The target is a ribosomal subunit interface protein from unclassified Candidatus Peregrinibacteria, possibly a single domain of it.

Target sequence: MHLEVVEFGFNLSGLQKEYLEKKITTLTRLLGRINPIDEETLECKINLTRDETKSDLDRYLVRAVLYLPGRRTLEAEVREISPEVGIDRIKDKLEEQIRKLKTRLQEQGRWKKAGSEVIEETE

Starting nanobody (VHH) binder, numbered sequentially along the chain: DVQLVESGGGLVQPGGSLRLSCAASESIAGISTLAWYRQGPGEQRELVAVILDTGFTTYADSVKGRFTISRDNAKNMVYLLMSNLRPEDTAVYYCNRHRGGPWGQGTQVTVSS

Computed backbone of the complex, before any changes:
Amino acid sequence: MHLEVVEFGFNLSGLQKEYLEKKITTLTRLLGRINPIDEETLECKINLTRDETKSDLDRYLVRAVLYLPGRRTLEAEVREISPEVGIDRIKDKLEEQIRKLKTRLQEQGRWKKAGSEVIEETE
Amino acid sequence: DVQLVESGGGLVQPGGSLRLSCAASESIAGISTLAWYRQGPGEQRELVAVILDTGFTTYADSVKGRFTISRDNAKNMVYLLMSNLRPEDTAVYYCNRHRGGPWGQGTQVTVSS
């Protein structure tokens, strides 16, 4: 997975970057079960903003966009007390969307498998 | 859903300490994020501390340096060690999955001189 991280209003430590990468990389295995995907072709963009106008409980805005084959994107956004907790929640939200996408593709694949082996699109 | 039951609350004097416990009905080893929340009189429930399955912890600024969250996956327990308690820490304390539900009955902590 190609992971792009953009920070606004603070800098992630090396340990925080490792945590982020480890958590987001877990999504590639779930995607591989839906479609044969080369993990190196997956792209995810993460924006993290420290918002000083918010309470400590909502200090960090975390936004993610996961780019999938067929020009699909999955998006999630949360506010959290820390970048790590925010990334954990983002991962959970993206997982939920991937599972819903899997269900939709399986329904299309069952119908399309009468004439095709792999269903990659819903535009 | 895993059921979480809080205990260990009580009446303490300012500057005192208390340990809260949270017993889970099922294994917590698969739960990524566990948290303690509190609700003071006439207030909304608010996050106090979070612990991740990796052991990473974070705290609300109001309790940082005074409270310690921990988890014991083998015993299916979450703990909140509270020290140097203040009257403003008076609340019902709840354990849950972070931003999850449903809520238990909680355990009352009262800090009063």

Every structure and binding outcome described here comes from computation rather than experiment.

In round 1, when L52->I is introduced into the binder's CDR2, the predicted complex is weaker than that of the starting design. L52 rests against the target's helical residues Y19 and E84, whereas the isoleucine variant has no reliable pose. Branching closer to the backbone may spoil the fit.

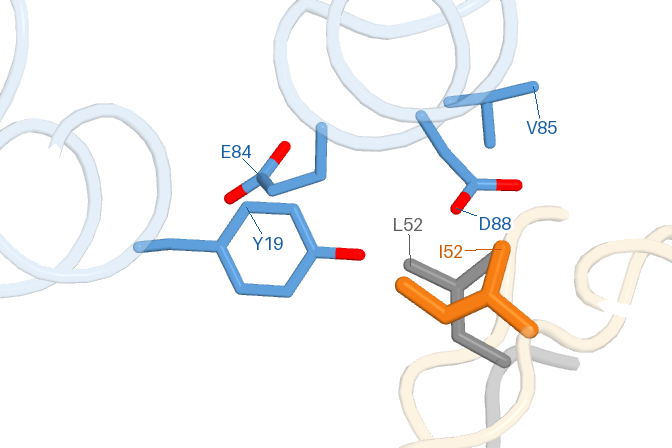
L52->I near target Y19, E84, V85 and D88, with the old side chain gray, the new one orange and target residues blue. Each close-up shows one of several predicted models, with close polar atoms joined by dashes; the description keeps to bonds found in a majority of the models.

In round 2, the predicted outcome for D53->Q, Y59->D and R99->L, compared with the best design so far, is a large loss. In CDR2, D53 forms a salt bridge with target K23 and Y59 grazes target I81. In CDR3, R99 forms salt bridges with target D58 and E80. The variant cannot be placed with confidence, and no single edit can be blamed.

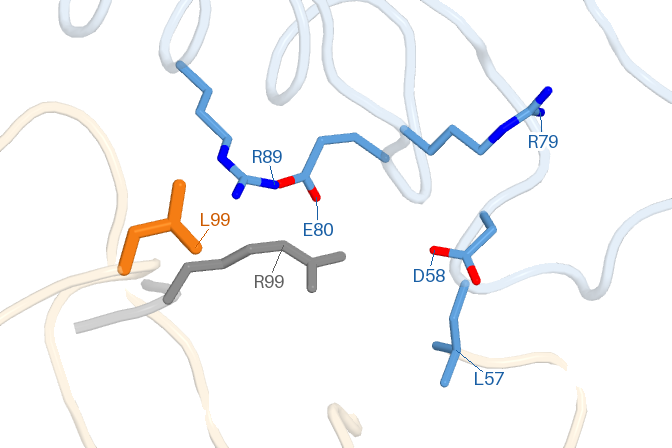
R99->L near target D58, E80 and R89.

In round 3, if the binder undergoes R99->L alone, the complex is expected to form less readily. Leucine gives up both salt bridges, keeps contact with target R89 without arginine's like charge, and reaches target D92. A branched, nonpolar side chain may sit poorly among these charged residues.

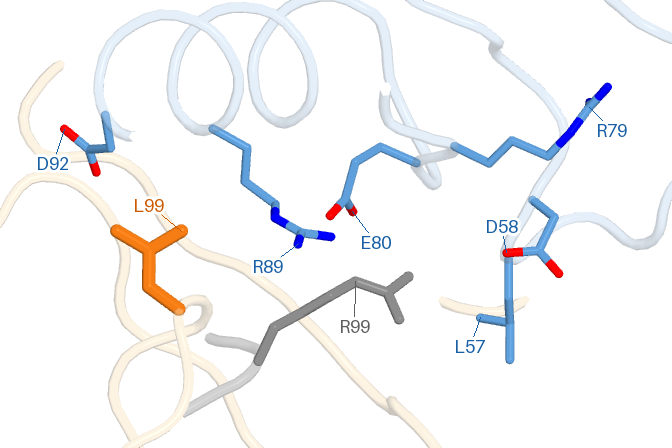
R99->L near target D58, E80, R89 and D92.

Round 4 concerns T58->Q in CDR2: predicted binding worsens sharply. The binder's threonine lies against target loop residues I81 and S82, and no dependable pose emerges with glutamine. The longer side chain may not fit there.

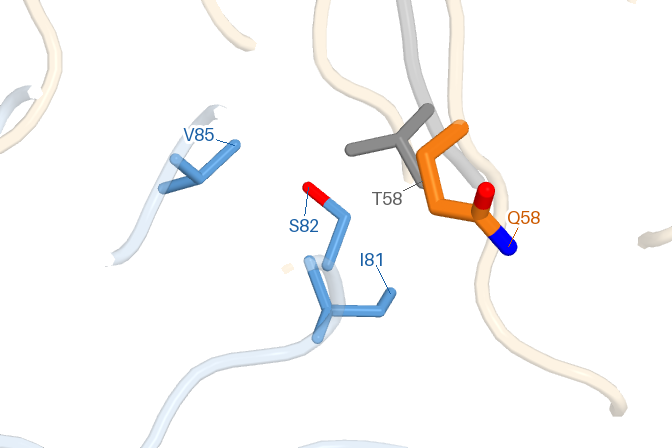
T58->Q near target I81, S82 and V85.

In round 5, relative to the best design so far, D53->S seems to disfavor the modelled complex. Serine, short and neutral, loses the salt bridge to target K23 and makes no lasting contact of its own. Binder T58 gains a hydrogen bond to target S82, which apparently does not compensate.

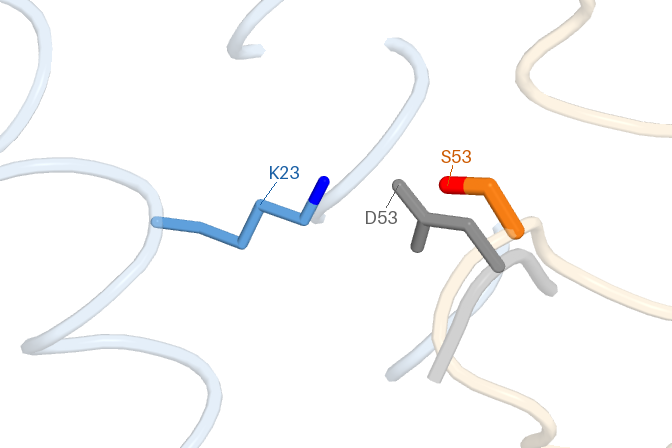
D53->S near target K23.

In round 6, when L52->F is introduced, the predicted complex is far weaker. Leucine's packing against target Y19 and E84 gives way to an uncertain pose. Phenylalanine is also hydrophobic, but its rigid ring may be too bulky for this spot.

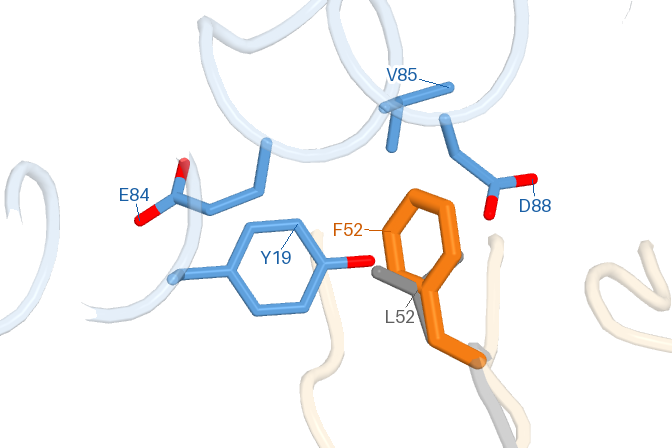
L52->F, laid onto the earlier design's pose, near target Y19, E84, V85 and D88.

In round 7, the computed outcome for T54->D, F56->Y and R99->K is a large loss. In CDR2, T54 touches target Y19 and F56 lies against target E84. The edits add a charge and a hydroxyl at these sites and swap one positive side chain for another at 99. No clear pose results, so their effects cannot be separated.

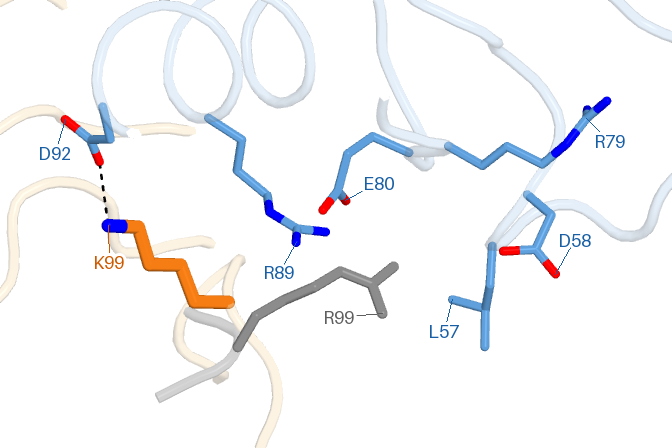
R99->K near target D58, E80, R89 and D92.

In round 8, if the binder undergoes L52->I, D53->L and F56->Y, the complex is predicted to form much less readily, and its geometry is unresolved. Isoleucine at 52 is already unfavorable alone, and leucine at 53 cannot pair with the charge of target K23. The part played by tyrosine at 56, where phenylalanine meets target E84, remains unknown.

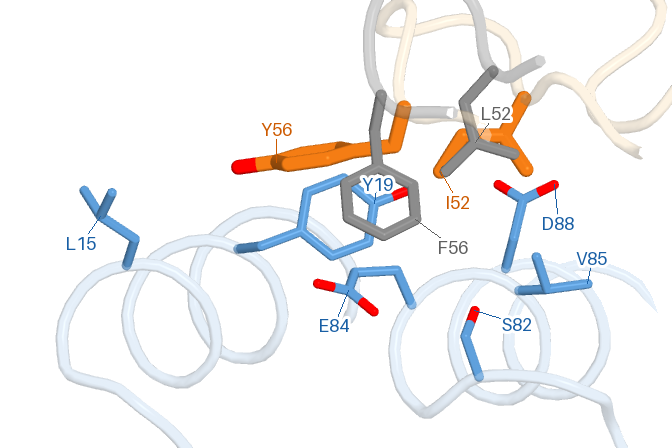
L52->I and F56->Y near target Y19, S82, E84 and V85.

Round 9 concerns L52->G: predicted binding worsens greatly, with no trustworthy pose. Glycine removes the side chain that meets target Y19 and E84 and may loosen CDR2. Together with isoleucine and phenylalanine, this suggests that the site needs both leucine's size and its shape.

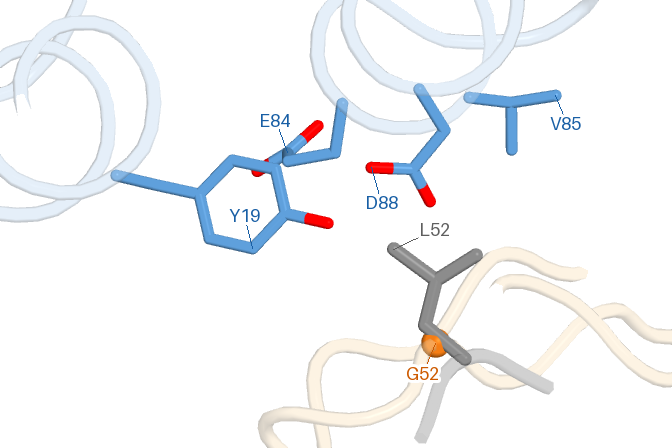
L52->G near target Y19, E84, V85 and D88.

In round 10, relative to the best design so far, S32->H in CDR1 seems to strongly disfavor the modelled complex. The serine hydrogen-bonds to both K23 and D88 on the target's helices, while the histidine variant finds no convincing placement. Its ring may be too large to serve both partners.

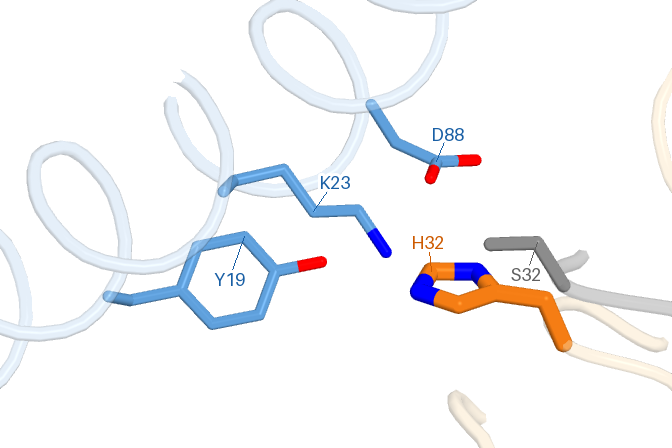
S32->H near target Y19, K23 and D88.

In round 11, when T33->N, T54->S and R99->Y are introduced, the predicted complex is tighter. In CDR1, asparagine keeps threonine's hydrogen bond to target D88, and serine at 54 still touches target Y19. Tyrosine at 99 only brushes target R89, shedding both arginine's salt bridges and its like-charge contact. Those bridges are thus dispensable in this combination, and relief of repulsion may help, but no edit can be credited alone. All three are carried forward in the new best design so far.

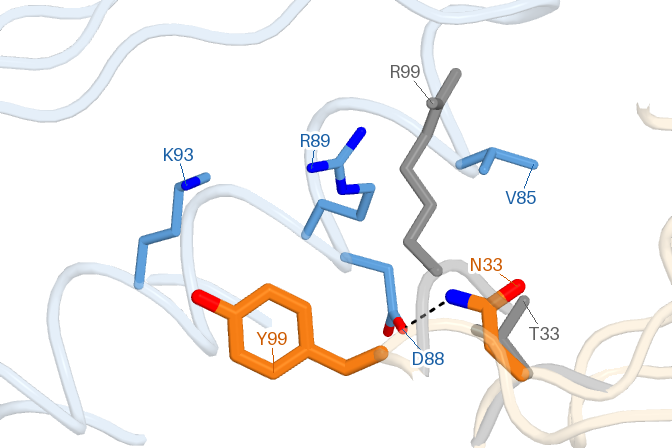
R99->Y and T33->N near target V85, D88, R89 and K93, with the old binder laid onto the new pose.

In round 12, the predicted outcome for T58->R, compared with this updated design, is a large loss. Threonine's contact with target I81 and S82 is replaced by no reliable arrangement. As with glutamine, a long side chain probably crowds the target's loop.

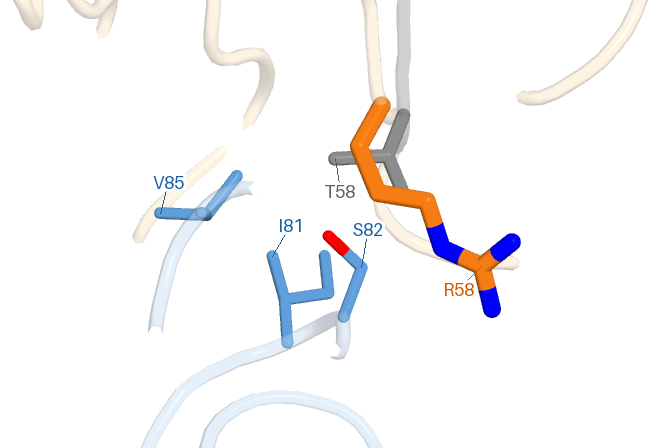
T58->R near target I81, S82 and V85.

In round 13, if the binder undergoes N33->T, T58->V and Y99->R, the complex is expected to form far less readily, and its pose is uncertain. Two edits restore starting residues facing target D88 and R89. Valine keeps threonine's shape beside target I81 and S82 but lacks its hydroxyl. That group may matter, although the reversions confound the comparison.

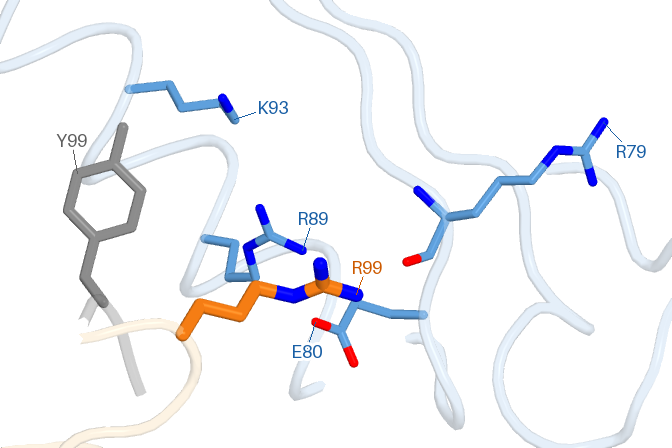
Y99->R, laid onto the earlier design's pose, near target R79, E80, R89 and K93.

Round 14 concerns Y99->G: predicted binding improves. Glycine, like tyrosine, has only marginal contact with target R89, so the contacts do not explain the gain. Less bulk or more backbone freedom may let CDR3 settle more easily. The edit is kept in the best design so far.

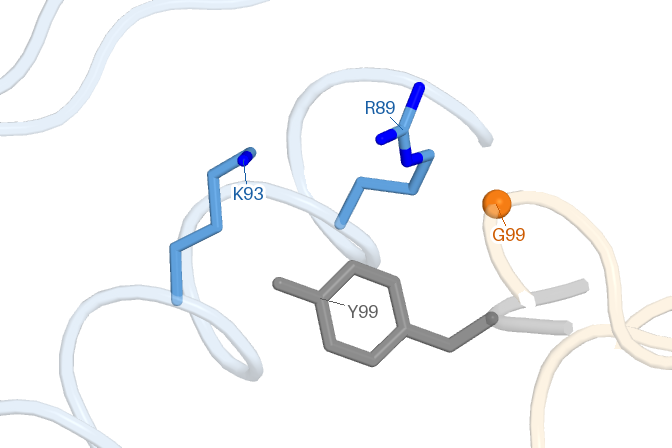
Y99->G near target R89 and K93.

In round 15, relative to the best design so far, S32->G seems to disfavor the modelled complex. Without the hydroxyl, the hydrogen bonds to target K23 and D88 disappear, and binder F56 shifts from target S82 and E84 to Y19. Serine may therefore help position the neighboring loop as well.

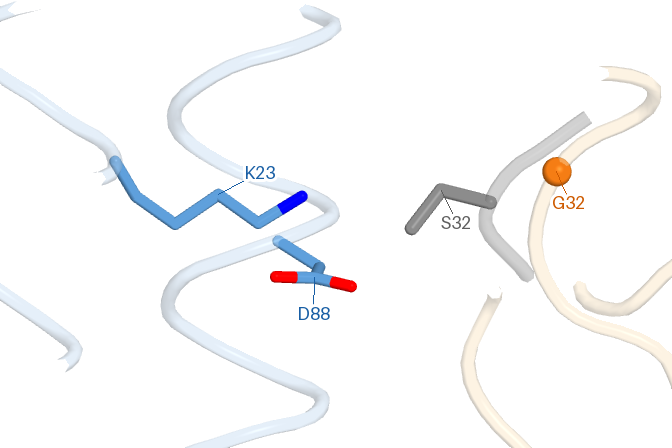
S32->G near target K23 and D88.

In round 16, when S32->K, N33->T and H98->L are introduced, the predicted complex is far weaker and has no settled pose. Lysine puts a long, positive side chain near target K23, and threonine replaces the asparagine bonded to target D88. In CDR3, leucine cannot reproduce histidine's hydrogen bond to target strand residue E80. Any of these could contribute.

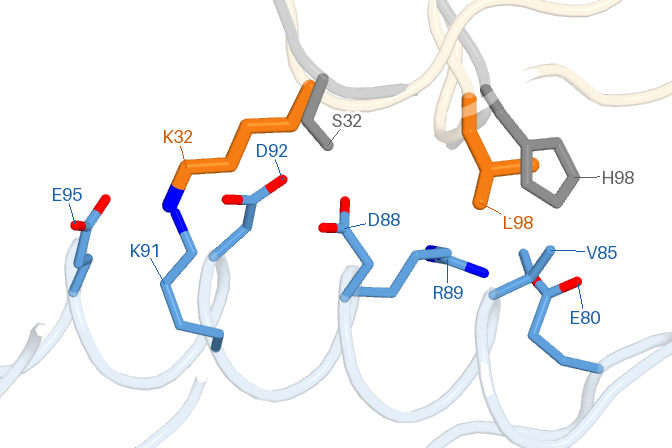
S32->K and H98->L, laid onto the earlier design's pose, near target E80, D88, R89 and D92.

The best design overall is that of round 14, which differs from the start by T33->N, T54->S and R99->G. Its predicted binding is far better than the starting design's, and its interface is modelled with moderate confidence.

Final sequence: DVQLVESGGGLVQPGGSLRLSCAASESIAGISNLAWYRQGPGEQRELVAVILDSGFTTYADSVKGRFTISRDNAKNMVYLLMSNLRPEDTAVYYCNRHGGGPWGQGTQVTVSS

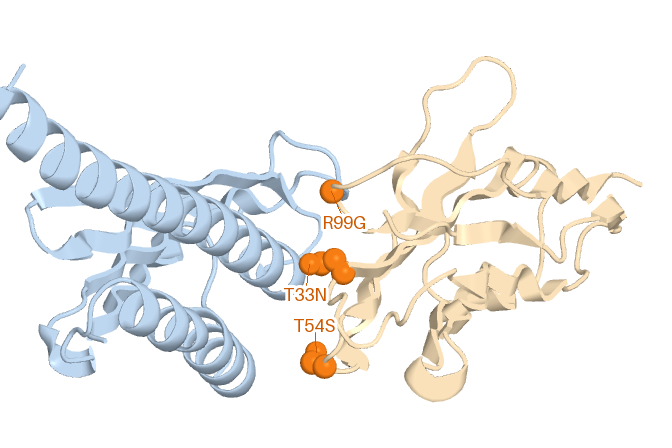
The whole final complex, with the target pale blue, the binder pale orange and side chains that differ from the start as orange spheres.

Against this target, the predictions favor a small hydroxyl at binder position 32 to link target K23 and D88, a hydrogen-bonding residue such as asparagine at 33 for D88, and an acidic residue at 53 for K23. They favor leucine at 52, against target Y19, E84, V85 and D88, and a compact threonine at 58, against I81 and S82. Glycine is preferred to tyrosine at 99, where salt bridges appear unnecessary.

Other contacts are retained but never tested singly. Binder L47 and V50 give hydrophobic cover to target I81 and V85, F56 lies against target S82 and E84, H98 hydrogen-bonds to target E80, and framework D61 makes a backbone hydrogen bond with target D56 despite their like charges.

The predictions argue against resizing or reshaping the side chain at 52, enlarging or removing it at 32, losing the charge at 53, lengthening 58, or placing leucine at 99.